Researcher: How does a binder grip a helical surface where greasy side chains lie right beside charged ones, given that burying a charge without a partner is costly? Our target is a VHS domain-containing protein from Eumetazoa, and our binder is a nanobody, numbered sequentially along its chain.

Target: MGKGGGTFERLLDKATSQLLLETDWESILQICDLIRQGDTQAKYAIGAIKKKLMDKNPHVALYGLEVLESVVKNCGPDSP

Starting binder: QVQLVESGGGLVQAGGSLRLSCAASESTLSRYAAGWFRQAPGPEREFVATILSDNGTTYYRNSVKGRFTISRDNAKNTVYLQMNNMKPEDTAVYYCAAVSKSGRSGGDFHYYWGQGTQVTVSS

A model of the two together, with the target as the first chain:
Amino acid sequence: MGKGGGTFERLLDKATSQLLLETDWESILQICDLIRQGDTQAKYAIGAIKKKLMDKNPHVALYGLEVLESVVKNCGPDSP
Amino acid sequence: QVQLVESGGGLVQAGGSLRLSCAASESTLSRYAAGWFRQAPGPEREFVATILSDNGTTYYRNSVKGRFTISRDNAKNTVYLQMNNMKPEDTAVYYCAAVSKSGRSGGDFHYYWGQGTQVTVSS
């Protein structure tokens, strides 16, 4: 898996869970923190989020798109 | 309540081009991440392309990269998928999707899907 071990992957799985009733902003913000702190490389994180877009469950895929939108907009490679 | 309407599907020969359109009825689509997914017979729905709400950052499924281009026309509140050099494996029902940042209650209430448009690529 990637850097940050299970923490990033656990948060991504939680933020893209088919069981969600609404957007898990807390998990998304924690993902952004891991990227900004350097604990998870931005390129790796974006790659992992893009894999969620390929999920056969459309709910997971759309949550993945929401996470991707949030990460790129709020904490992408171009962010301070 | 946003409604998405796809158009532009049809029959095309291998190597040909089609342009799909996705128009939103009652919202500014530019405030959403928008994307295209497709579903061939048998397999699950798969991601094709997305355009984010920022400066128009785009991502593509590897198998369509270089052949498909997603774009947005804010004046027409429409997202397009230009499909060039089409192949028989591109045959599918194509769905437009949009994702809001509203954080509204309910799991799927912030997601919107179109009804789909059939694209068929003959050999």

Modeller: Every structure and binding outcome here is predicted, not measured. Initially, the binder's framework residues F37, F47 and W113 cover target L53, M54, A61 and L62, while CDR2 and CDR3 reach target L65, E66, E69 and K73.

Researcher: We begin with T50->W in CDR2, where the threonine rests on target L65. Does it hurt binding?

Modeller: Yes, predicted binding suffers greatly, and no reliable pose emerges. The indole may be too bulky for these surroundings.

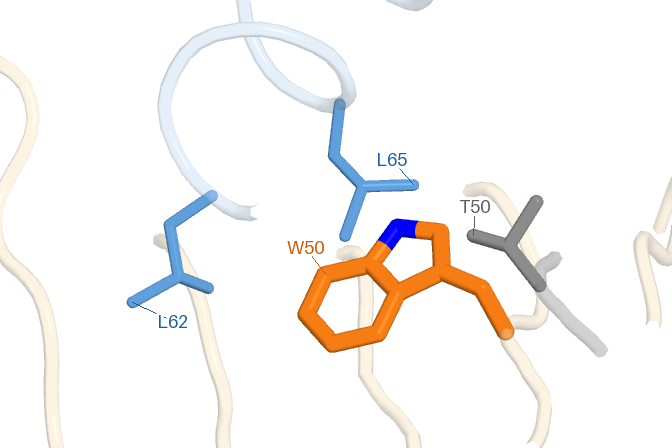
T50->W near target L62 and L65, with the old side chain gray, the new one orange and target residues blue. In every panel, a dashed line is a polar contact in that particular model; the text counts only contacts that most of the models share.

Researcher: Take T50->W/V99->R/G107->V. In CDR3, V99 lies against target L62, L65 and E66, and G107 grazes E22. Is this variant stronger than the incumbent?

Modeller: No, it is predicted to be far weaker, with no dependable pose. The tryptophan alone could account for that.

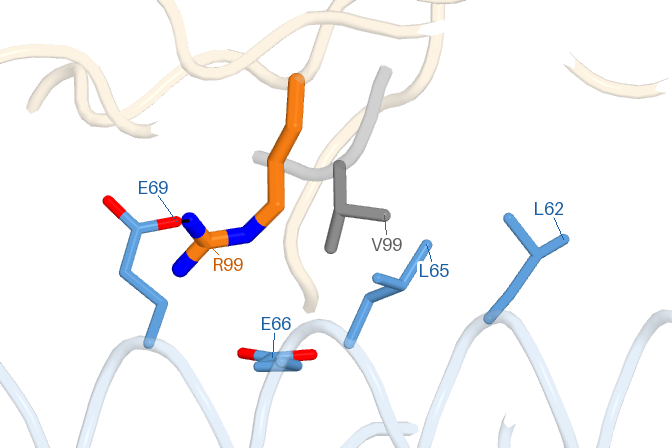
V99->R with target L62, L65, E66 and E69.

Researcher: Characterise V99->R alone, replacing that same valine.

Modeller: Unfavourable: predicted binding suffers. The arginine forms a salt bridge with target E66, but the pose shifts and the valine's leucine contacts go, which may outweigh the ion pair.

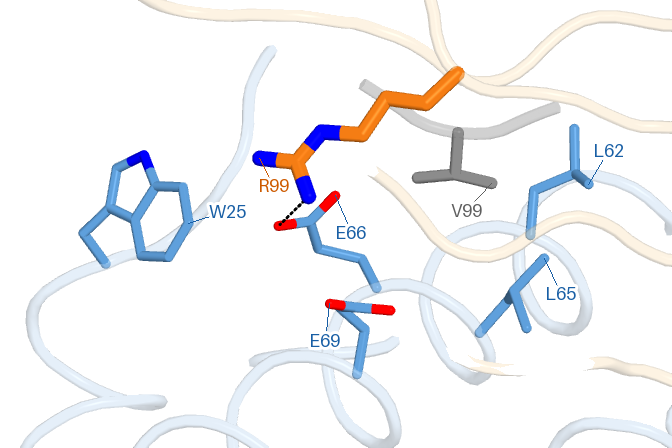
V99->R beside target W25, L62, L65, E66 and E69.

Researcher: CDR3's S105 and G106 only brush target E22. Does S105->E/G106->D improve recognition?

Modeller: No, computed recognition is about the same. Neither acid finds a lasting partner, so both probably face solvent.

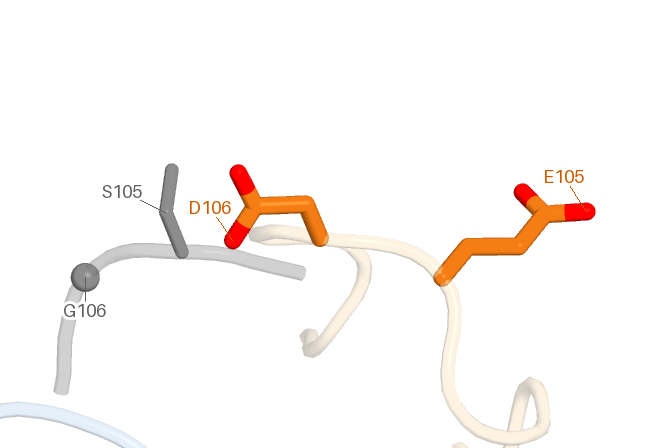
S105->E/G106->D, with the old binder laid onto the new pose and no target residue close enough to draw.

Researcher: Does T50->W/G106->Q/G107->V hurt? It replaces the threonine on target L65 and both glycines near E22.

Modeller: Yes, badly, in the prediction. No trustworthy pose appears, as in each round with W50 so far. The starting design remains the incumbent.

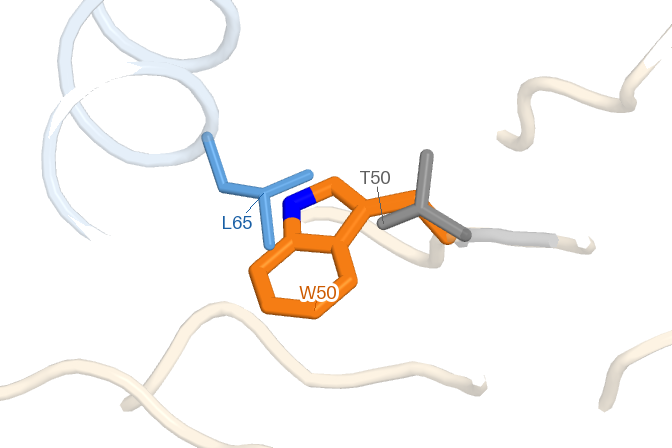
T50->W next to target L65.

Researcher: Next is Y59->A/K101->T/G107->V. CDR2's Y59 covers target I46, K50 and L68, CDR3's K101 sits near K73, and G107 skims E22. Is this a stronger binder?

Modeller: Yes, it is predicted to be stronger and becomes the incumbent. T101 meets target W25 and E69 and hydrogen-bonds to K73. A59 keeps only K50, and V107 has no stable contact. Relieving the repulsion between lysines plausibly helps, though no substitution is isolated.

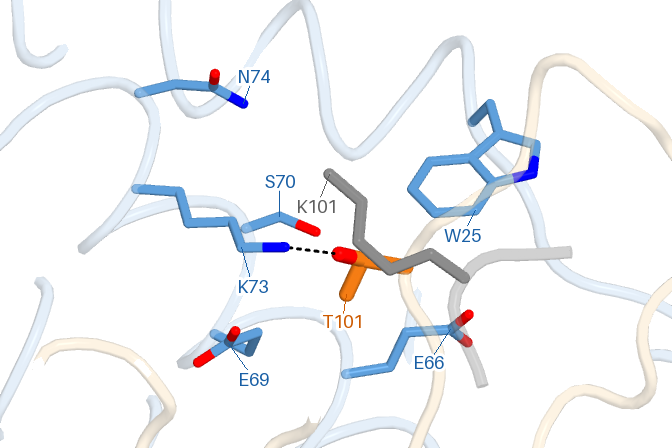
K101->T among target W25, E66, E69, S70, K73 and N74.

Researcher: Characterise T50->W/V99->R/H110->N on that design. T50 touches target L65, V99 touches L65 and E66, and CDR3's H110 lightly meets T23, Y63 and E66.

Modeller: Favourable: modelled binding improves, and all three are kept. In a shifted pose, W50 lies on target L65, R99 pairs with E66, and N110 hydrogen-bonds to T23. Binder G106 gains a backbone hydrogen bond with target L21, and V107 reaches H59. Perhaps the smaller A59 makes room for the tryptophan, but K101->T and H110->N also distinguish this design from round two's.

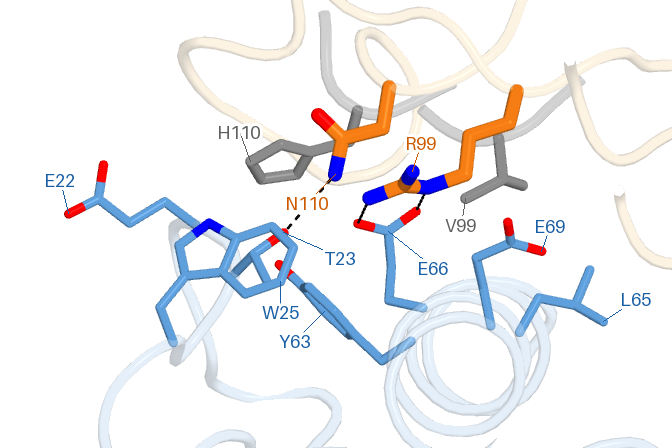
V99->R and H110->N with target E22, T23, W25, Y63, L65, E66 and E69.

Researcher: CDR2's L52 sits against target L68, E69 and V72, and N110 bonds to T23. Does L52->T/N110->T improve recognition?

Modeller: No, predicted recognition worsens. T52 keeps target L68 and V72, but T110 has no lasting partner, and binder G106 and V107 lose contacts. Threonine may be too short to anchor the loop, though either substitution could be responsible.

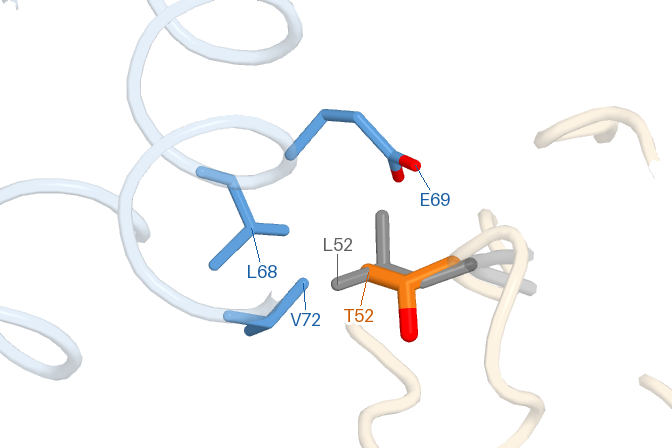
L52->T facing target L68, E69 and V72.

Researcher: G106 bonds to target L21, backbone to backbone. Does G106->Q hurt?

Modeller: No, it is predicted to help, so it joins the incumbent. The same backbone bond persists, leaving the gain unexplained by contacts. Replacing glycine might steady the loop.

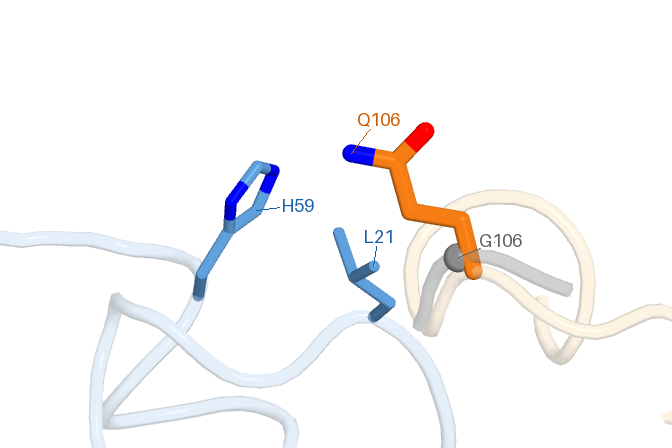
G106->Q near target L21 and H59.

Researcher: Consider W50->I/L52->D/R99->S. W50 rests on target L65, L52 on L68 and V72, and R99 pairs with E66. Is it stronger than the incumbent?

Modeller: No, far weaker as modelled, with no credible pose. Two nonpolar contacts and a salt bridge are disturbed together, so the blame cannot be divided.

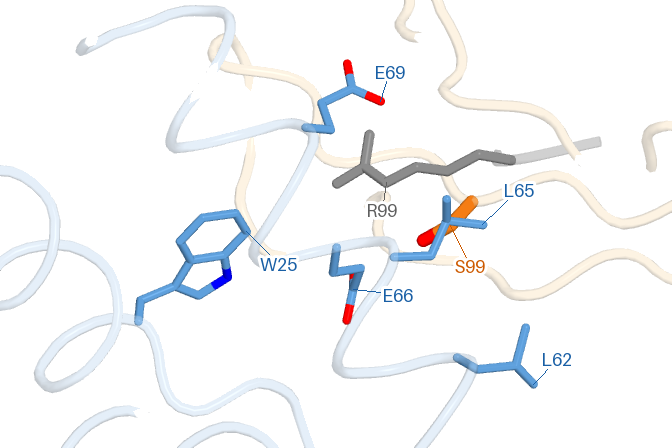
R99->S with target W25, L62, L65, E66 and E69.

Researcher: Characterise S53->Y/T58->I/F109->Y. In CDR2, S53 hydrogen-bonds to target E69 and K73, and T58 grazes K50. CDR3's F109 has no regular partner.

Modeller: Neutral: predicted binding hardly moves, and the incumbent stays. Y53 gives up the hydrogen bonds, while I58 and Y109 add nothing. Binder R99 gains a salt bridge to target E69, which may compensate.

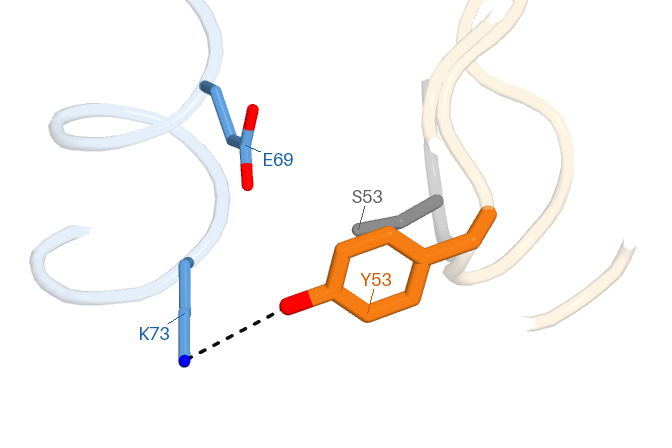
S53->Y beside target E69 and K73.

Researcher: Does T58->I alone, at that slight contact with target K50, improve recognition?

Modeller: No, modelled recognition is essentially unaffected. Isoleucine also just brushes the lysine, suggesting that this side chain is peripheral.

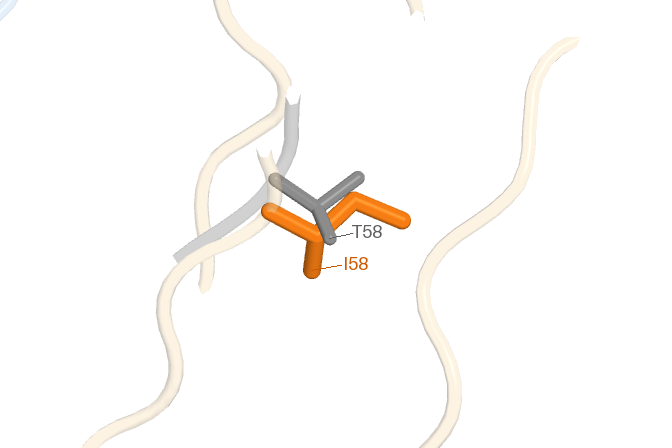
T58->I, with no target residue near enough to draw.

Researcher: Does L52->D hurt by itself? The leucine covers target L68 and V72.

Modeller: Yes, predicted binding falls sharply. Aspartate scarcely reaches target V72, and binder S53 loses its bond to E69, although R99 gains a salt bridge there. A carboxylate probably suits neither the nonpolar patch nor the neighbouring glutamate.

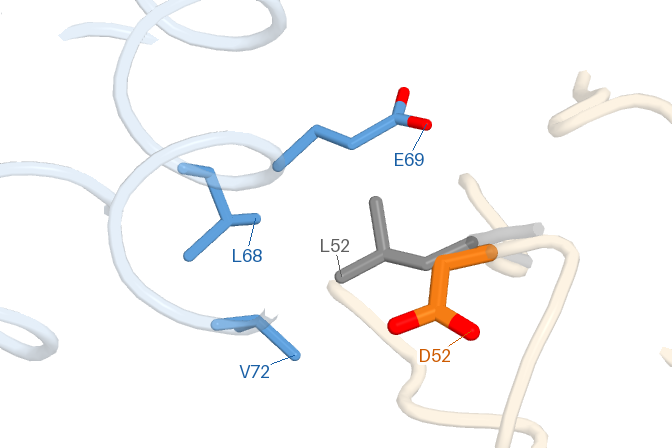
L52->D with target L68, E69 and V72.

Researcher: Now R99->Y/Y111->N. R99 pairs with target E66. CDR3's Y111 lies across L62, L65 and E66, hydrogen-bonding to E66 and the L62 backbone. Is the variant stronger?

Modeller: No, it is predicted to be much weaker and has no settled pose. Removing both a charge partner and a central aromatic ring likely costs too much.

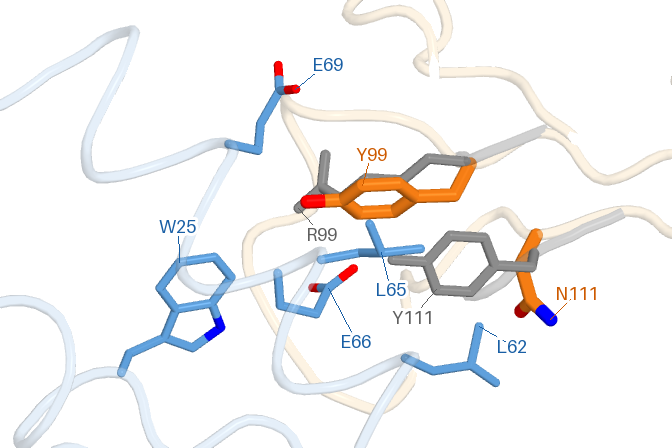
R99->Y/Y111->N laid onto the earlier design's pose, with target W25, L62, L65, E66 and E69.

Researcher: Characterise S53->Q/S105->R. S53 bonds to target E69 and K73, while S105 skirts L21, E22 and T23.

Modeller: Favourable: computed binding improves, giving a new incumbent. Q53 bonds to target E69 only, and R105 remains marginal. Binder R99 now bridges to E69 too and F47 reaches L65, while Y111 lets go of E66. Extra positive charge near target E22 may help, but neither substitution can be credited alone.

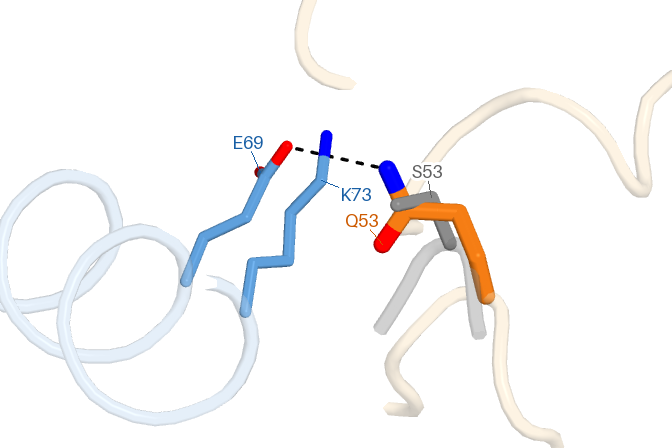
S53->Q near target E69 and K73.

Researcher: Does L52->F/S102->N/N110->H improve recognition? L52 touches target E69 and V72, CDR3's S102 touches W25 and bonds to E66, and N110 bonds to T23 and E66.

Modeller: No, predicted recognition worsens greatly, and the pose becomes uncertain. All three side chains grow, possibly crowding the interface and disrupting the hydrogen bonds.

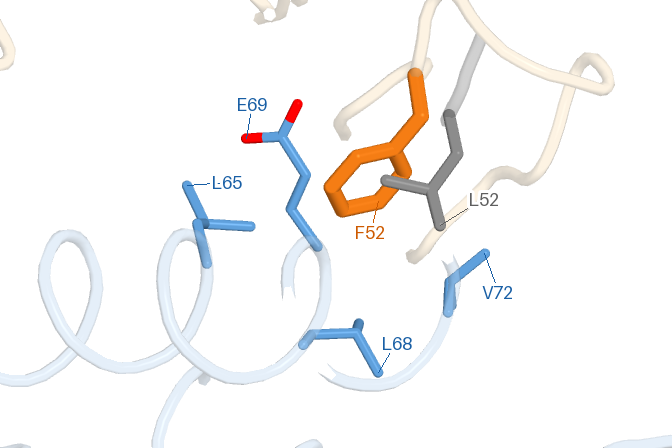
L52->F with target L65, L68, E69 and V72.

Researcher: Does R99->K/Q106->M/N110->F hurt? R99 pairs with target E66 and E69, Q106 now rests on H59, and N110 bonds to T23 and E66.

Modeller: Yes, severely, according to the prediction. K99 keeps both salt bridges and M106 moves to target L21, while F110 presses on E66 without hydrogen bonding. That ring against a carboxylate is my main suspect, though it is not tested alone.

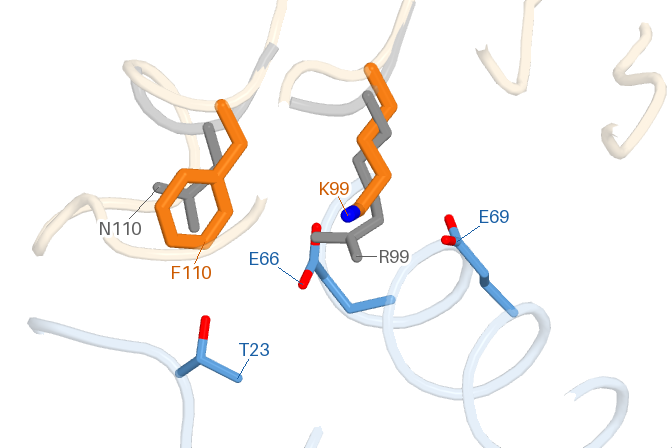
R99->K and N110->F with target T23, E66 and E69.

Researcher: CDR3's D108 hydrogen-bonds to target H59. Is D108->M stronger than the incumbent?

Modeller: No, the two are about equivalent in predicted binding, so aspartate stays. Methionine lies against target H59 and L62, apparently trading a hydrogen bond for packing of similar worth.

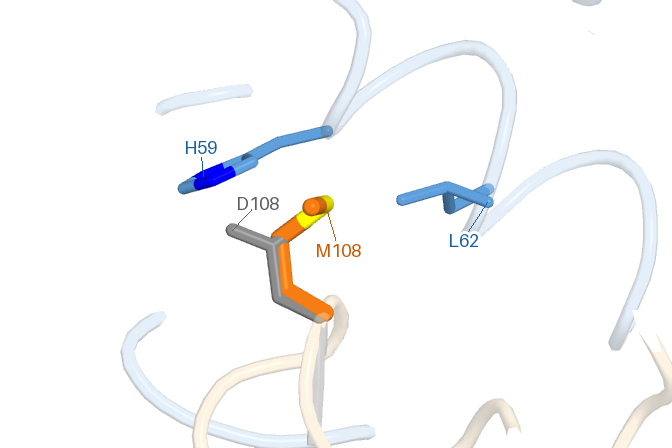
D108->M beside target H59 and L62.

Researcher: Which design comes out best overall?

Modeller: The one from round fifteen, carrying T50->W/S53->Q/Y59->A/V99->R/K101->T/S105->R/G106->Q/G107->V/H110->N. It is predicted to bind far better than the start, with a confidently modelled interface.

Final binder: QVQLVESGGGLVQAGGSLRLSCAASESTLSRYAAGWFRQAPGPEREFVAWILQDNGTTAYRNSVKGRFTISRDNAKNTVYLQMNNMKPEDTAVYYCAARSTSGRRQVDFNYYWGQGTQVTVSS

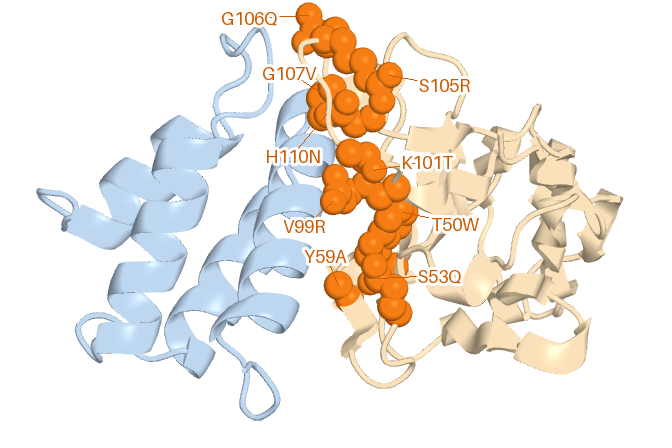
The final complex, with the target pale blue, the binder pale orange and side chains that differ from the start as orange spheres.

Researcher: What does this target want from a binder?

Modeller: The predictions favour nonpolar cover for target L53, M54, L62 and L65, supplied by binder F37, F47, W50, V107, Y111 and W113, with leucine at binder 52 against target V72. Target E66 and E69 suit a positive side chain at binder 99, flanked by hydrogen-bonding Q53, S102 and N110, the last also reaching target T23. Glutamine is preferred to glycine at binder 106, while binder 58 and 108 tolerate the nonpolar replacements tried.

The predictions argue against an acid at binder 52 and, less firmly because other substitutions came along, against lysine at 101 near target K73 or replacing N110 or Y111. Avoid judging W50 and R99 in isolation: each lowers predicted binding in the starting design, yet both belong to the best one, alongside A59, T101 and N110 in a shifted pose.